Q: What is the target, and where does the binder sit?

A: The target is DNA topoisomerase IV from Bacteroidota, possibly a single domain of it. The site consists mostly of strands rich in tyrosines and aliphatic side chains, with an acidic patch, bordering loops and a short helical stretch.

Q: Here is the target sequence: MRFFYLLLLLTLLSCYSTTRNCKDFKTGEFYSEVIIGDVLYKSTFSRSKNLQVEIYNKKTDSSQLRWINDCEVVFKTINPKNMAEQKDIHLKILTTTDSSYTYEYSYVGEIKKQKGIAYRVK

The binder is a nanobody, numbered sequentially along its chain, and it starts as: EVQLVESGGGLVQPGGSLTLSCAASGSTDNIIVTAWYRQAPGKKRELVAGIDSDGSTKYMDSVKGRFTISRDNAKNSVYLQMNSLRAEDTAVYYCAAFVYIGPGLIMQYWGQGTLVTVSS

Predicted starting complex, target first:
């Protein structure tokens, strides 16, 4: 009976540890940060069902979003201004908390991924 | 995608000078920072100098006054002028570009490195 309770407890811990709440991050307002040397670069963006709007370096950028599933999305820049903005970006949410998510991203079709973290603004 | 090619490394005596070059090609329009890093054998890679899109520069303390970072936008190139070189400046020097690619996303691109050896 005691061994049976220990087995049941282990299965409950496993279920909780694998849960991602990607749906919670499909909409809302977020920020992410990158530190280069001692300089902090912050990006703030809003996300709705099919649109993300970002203000970075006093410029507004918009992207069309296409969610492949709850945790994976493709970004297509609206009105791209240069060759870098013409490429689509694949993003996959890796882990979530109540207020943040980690992710990996690359240009569509590239194997090597880069990683980031974003935080909810409230 | 951005490709970076470093050049200008070599063997130099203490107190000498070298100019490193970093030529960028590909989708360079959204580079927000170009920087030089270096890595000595058995040590971690460290930031040496950086220049942002506005032309603002940053330097690690040990190179201030000796090294100067500059940019030539017409050539898509960034330079590191290294003067008064010391043995402790011996390292592989890497060029890095930090590129804004879209909402909340910055890509990092690295060159293959150029060796600087300072010895008598």
């Amino acid at each position: 009976m005691r061994f049976f309770y220990l087995l049941l407890l282990l299965t409950l811990l496993s279920c909780y540890s694998t849960t991602r709440n990607c749906k919670d991050f499909k909409t809302g307002e977020f920020y992410s940060e990158v530190i280069i040397g001692d300089v902090l670069y912050k990006s703030t963006f809003s996300r709705s069902k099919n649109l993300q709007v970002e203000i970075y370096n006093k410029k507004t950028d918009s992207s069309q979003l296409r969610w492949i599933n709850d945790c994976e999305v493709v970004f297509k820049t609206i009105n791209p201004k240069n060759m870098a903005e013409q490429k689509d970006i694949h993003l996959k949410i890796l882990t979530t908390t109540d207020s943040s998510y980690t992710y990996e991203y690359s240009y569509v079709g590239e194997i090597k991924k880069q990683k980031g973290i974003a935080y909810r603004v409230k | 995608e951005v490709q970076l090619v470093e050049s200008g490394g070599g063997l130099v005596q203490p107190g000498g000078s070298l100019t490193l070059s970093c030529a960028a090609s590909g989708s360079t329009d959204n580079i927000i920072v170009t920087a030089w890093y270096r890595q000595a054998p058995g040590k971690k890679r460290e930031l040496v100098a950086g220049i942002d899109s506005d032309g603002s520069t940053k330097y690690m303390d040990s190179v201030k006054g000796r090294f100067t970072i500059s940019r030539d936008n017409a050539k898509n190139s960034v330079y590191l002028q290294m003067n008064s070189l010391r043995a402790e400046d011996t390292a592989v020097y890497y060029c890095a570009a930090f590129v804004y690619i879209g909402p909340g996303l910055i890509m990092q691109y690295w060159g293959q490195g150029t060796l600087v050896t300072v010895s008598s």

What holds them together?

A: All structures and outcomes here are computed, and none is measured. The binder's CDR3 dominates: I101 and L105 lie against target I89 and nearby tyrosines, Y100 hydrogen-bonds to target E54 and D61, and the backbone of I106 bonds to target Y105.

Q: Taking that design as the parent, what does L105V do?

A: Predicted affinity decreases, so the parent stays. Valine still touches target Y103 and Y105 but loses I89. Leucine's extra reach probably matters on this hydrophobic surface.

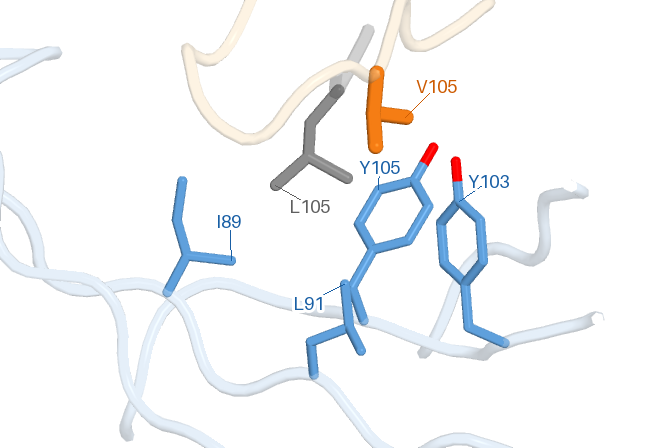
L105V is shown with the old side chain in gray, the new in orange, and target I89, L91, Y103 and Y105 in blue. The close-ups each come from a single predicted structure, whose polar contacts are dashed; the text counts only contacts that most of the models share.

Q: What about K58M, in CDR2?

A: Predicted binding is essentially unchanged, and the substitution is not kept. Methionine preserves lysine's contact with target V39 and adds I36, but that extra nonpolar contact seems to count for little.

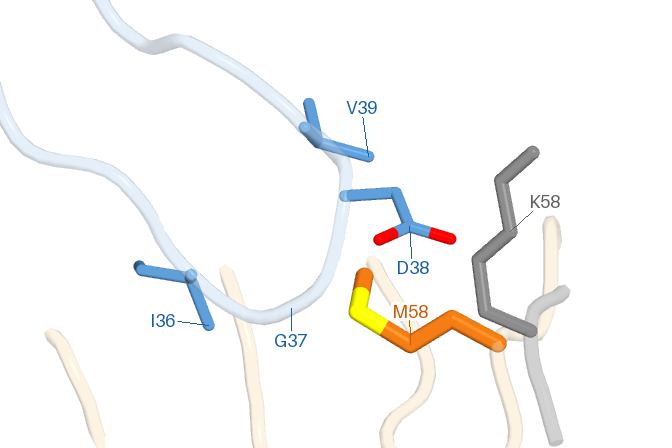
K58M is shown beside target I36, G37, D38 and V39.

Q: How does N30S+Y100N+L105V fare, spanning CDR1 and CDR3?

A: It ranks lower and is dropped. In the parent, binder N30 hydrogen-bonds to target N82, while binder Y100 engages target E54, Y56 and D61. The variant cannot be placed reliably, so its contacts are unknown. L105V is unfavorable alone, which leaves the effect of the other substitutions open.

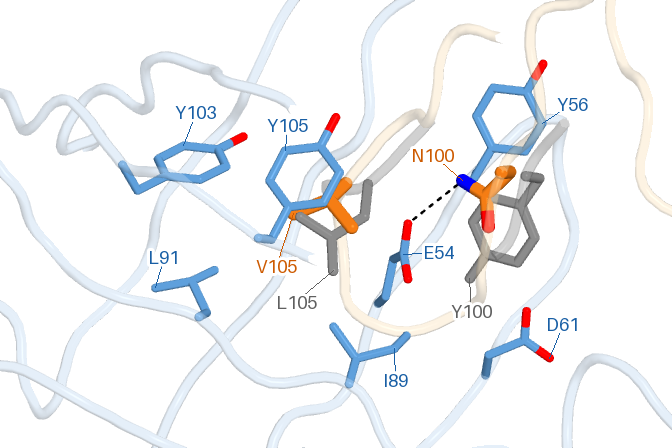
L105V and Y100N appear with target E54, Y56, D61, I89 and Y105.

Q: And S53R+P103A, in CDR2 and CDR3?

A: Predicted affinity increases greatly, and this variant becomes the parent. Binder P103 rests against target E54, S63 and F75; alanine keeps the F75 contact and makes backbone hydrogen bonds to target Q52 and E54. Unlike proline, it has a backbone NH to donate, which may help. Binder Y100 and G104 lose their bonds to target E54, while binder M107 gains contact with target S106 and Y107. Neither serine nor arginine at binder position 53 has a lasting contact here, but the credit cannot be divided between the substitutions.

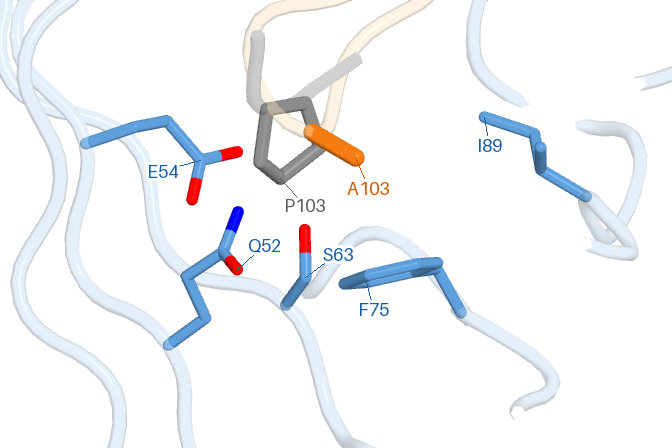
P103A is drawn among target Q52, E54, S63 and F75.

Q: What happens with D29E+V33Y+G102R?

A: Predicted binding is reduced, so the parent stands. In CDR1, E29 still touches target N82, and Y33 keeps target I36 while trading Y41 for G37. In CDR3, where glycine only grazes the surface, R102 meets target E54 and F75 and bonds to T77. Binder A103 loses its hold on target Q52 and F75, suggesting that arginine crowds its neighbor.

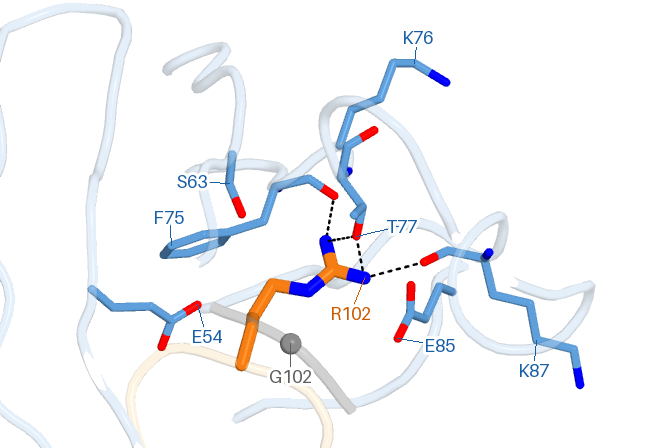
G102R is shown with target E54, F75, T77 and E85.

Q: Does Y109L, at the end of CDR3, change anything?

A: It ranks about the same and is not retained. The tyrosine only brushes target Y107, and leucine finds no consistent partner, as expected of a peripheral position.

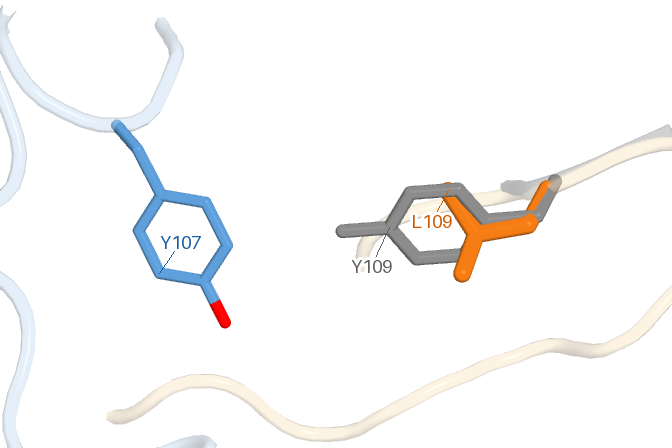
Y109L appears with target Y107.

Q: What comes of D29Y+I106Y+M107N?

A: Predicted affinity decreases sharply, and the variant is discarded. Binder Y29 loses target N82, while Y106 keeps the contact with target V34 and the backbone bond to Y105. Binder M107 lies across target Y105, S106, Y107 and Q114, a surface that the shorter, polar asparagine hardly reaches. That loss is a plausible cause, though it is not isolated.

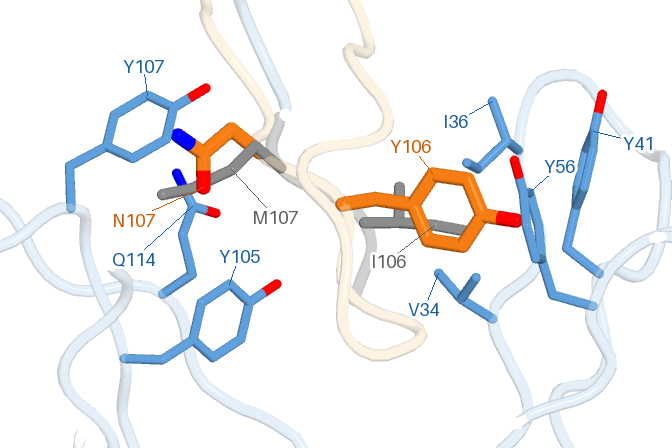
I106Y and M107N are drawn with target V34, Y105, Y107 and Q114.

Q: How about I101F+L105M+M107Q, all in CDR3?

A: This ranks far lower, leaving the parent in place. Binder F101 exchanges target I89 for Y105, and binder M105 keeps leucine's partners. Binder Q107 hydrogen-bonds to target Q114 but leaves the tyrosines, and binder Q108 loses its backbone bond. The new polar contact may be poor compensation for lost hydrophobic packing.

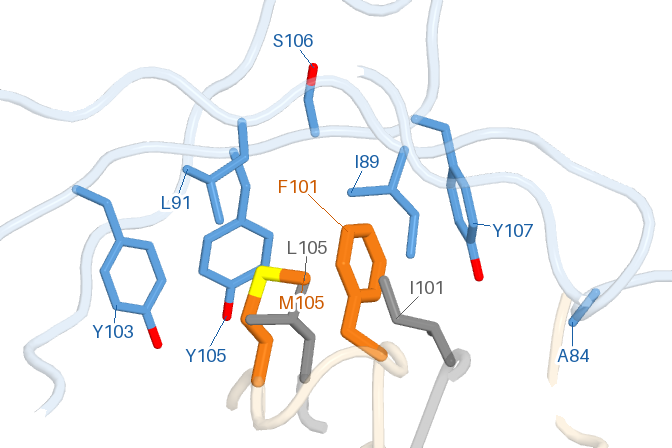
L105M and I101F are shown near target I89, L91, Y103, Y105 and Y107.

Q: What does G26Y+Y100F+I101V give?

A: Predicted binding is greatly reduced, and none of these is kept. In CDR1, Y26 merely skims target A84. Binder F100 keeps target Y56 and adds S43, but lacks a hydroxyl for the nearby acidic residues. The smaller V101 holds target I89 and loses Y107. Either CDR3 substitution could contribute.

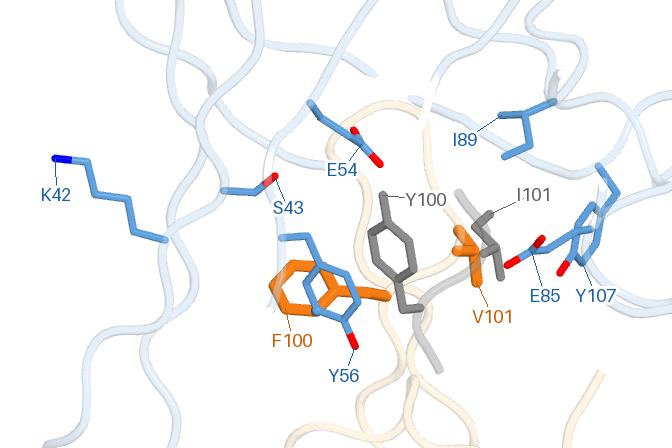
Y100F and I101V appear with target S43, E54, Y56, I89 and Y107.

Q: And G104N+Q108L?

A: Predicted affinity is about level, so the parent remains. Where glycine makes only light contact, N104 hydrogen-bonds to target S32 and S43 and leans on F45 and E54. The backbone bond from binder position 108 moves from target Q114 to K112, and binder I32 loses target Y41. Gains and losses may cancel.

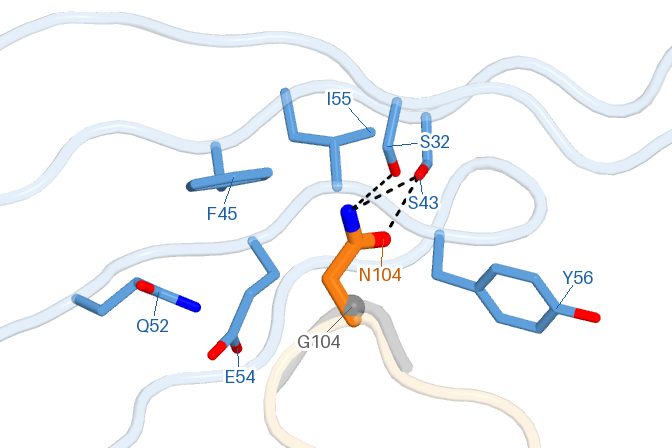
G104N is drawn with target S32, S43, F45 and E54.

Q: Where does S27M+V33K+G104K rank?

A: Lower than the parent, which stays. The nanobody sits differently: M27 now touches target I36 and Y41, the former partners of binder V33, while K33 moves to target M83 and A84. Binder K104 forms a salt bridge with target D61, but this apparently does not make up for the rearrangement.

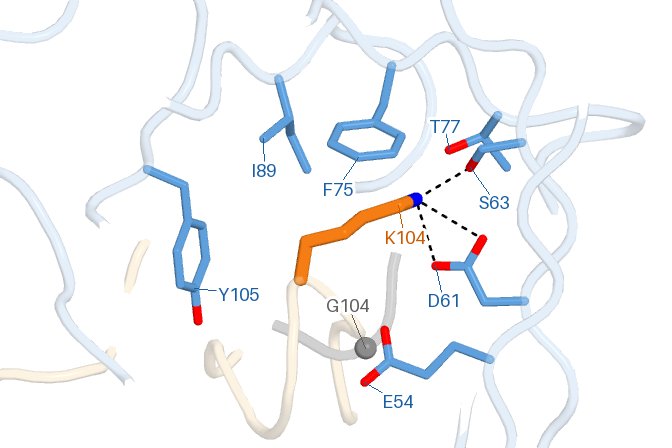
G104K is shown among target E54, D61, S63, F75, I89 and Y105.

Q: What about Q108M alone?

A: Predicted binding is improved, making this the new parent. Methionine keeps glutamine's backbone bond to target Q114, and binder G104 gains one to target S43. The side chain shows no new contact, so the contacts do not fully explain the gain.

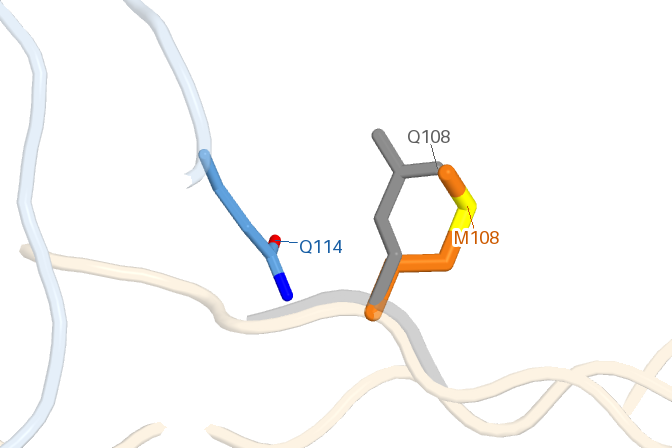
Q108M appears beside target Q114.

Q: How does T28V+F98L+I106P compare?

A: Predicted affinity increases, and all three substitutions carry forward. Binder position 28 still has no stable contact, and L98 touches target I36 as phenylalanine does. Binder P106 keeps target V34 and the backbone bond to Y105, swapping Y56 for Y41; its ring may steady the loop. Binder S27 also gains hydrogen bonds to the backbone of target M83 and A84, and binder E1 no longer sits near the like-charged target E110. No single substitution can take the credit.

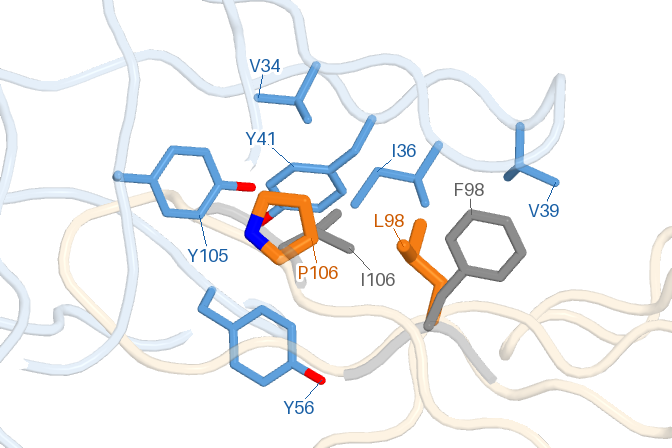
I106P and F98L are drawn with target V34, I36, Y41, Y56 and Y105.

Q: What is the effect of A103G?

A: Predicted binding is about unchanged, so alanine stays. Glycine gives up target F75 but keeps the backbone bonds to Q52 and E54. The backbone thus seems to matter more here than the methyl group.

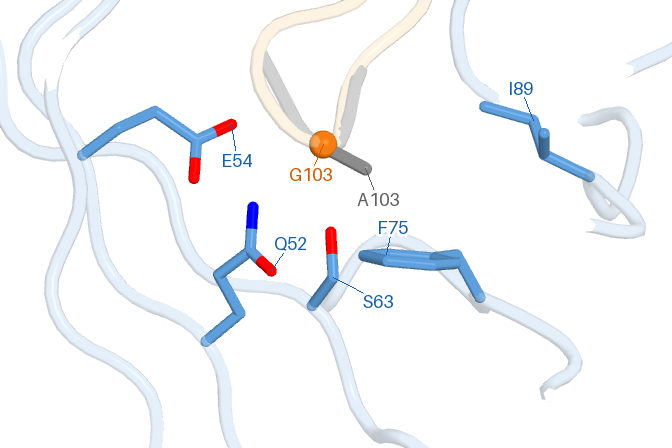
A103G is shown with target Q52, E54 and F75.

Q: And R53S+P106I, which restores two starting residues?

A: It ranks much lower, and the parent is kept. In this parent, R53 hydrogen-bonds to target N57, a contact that serine loses. Binder I106 trades target V34 and Y41 for Y56, and binder S27 loses its bonds to the target helix. Arginine, proline or both appear important.

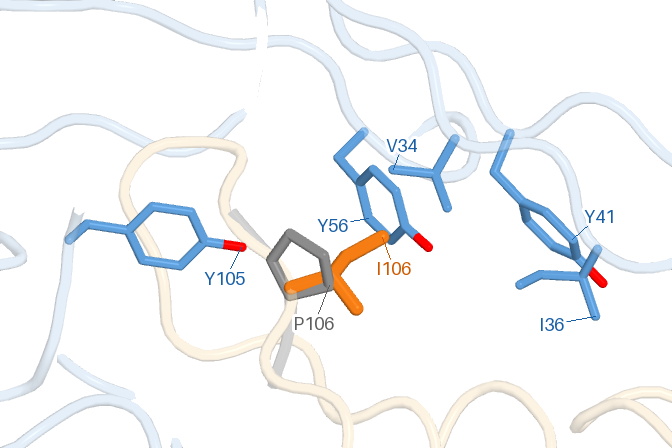
P106I appears with target V34, Y41, Y56 and Y105.

Q: Which design is best overall?

A: The one carrying T28V+S53R+F98L+P103A+I106P+Q108M, which ranks far higher than the start and has a confidently predicted interface. Its sequence is: EVQLVESGGGLVQPGGSLTLSCAASGSVDNIIVTAWYRQAPGKKRELVAGIDRDGSTKYMDSVKGRFTISRDNAKNSVYLQMNSLRAEDTAVYYCAALVYIGAGLPMMYWGQGTLVTVSS

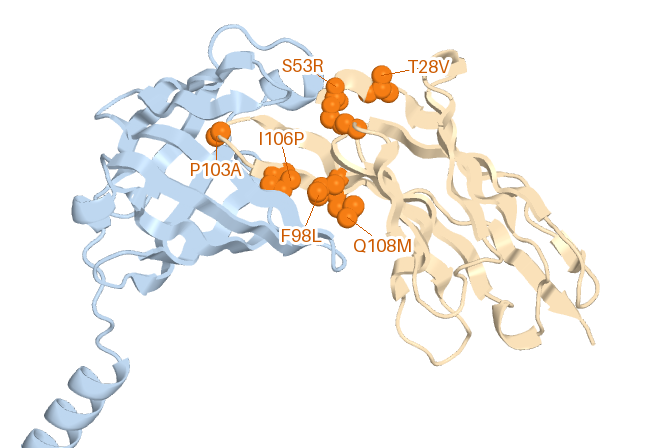
The whole final complex shows the target in pale blue and the binder in pale orange, with side chains that differ from the start as orange spheres.

Q: What does this target want from a binder?

A: The predictions favor a largely hydrophobic CDR3 that also bonds through its backbone. Binder I101, L105 and M107 cover the surface around target I89, Y103, Y105 and Y107, while binder L98, P106 and M108 cover target V34, I36 and Y41. They favor alanine or glycine at binder position 103 for backbone bonds to target Q52 and E54, and tyrosine at 100 facing target E54 and D61. Around this core, the binder's polar S27 and N30 hold the target's N82 to E85 stretch, and R53 reaches target N57.

They disfavor shortening binder L105 to valine. Polar residues at binder position 107, replacements of Y100 or I101, and long basic side chains at 102 or 104 also look best avoided, though that evidence comes only from combined substitutions.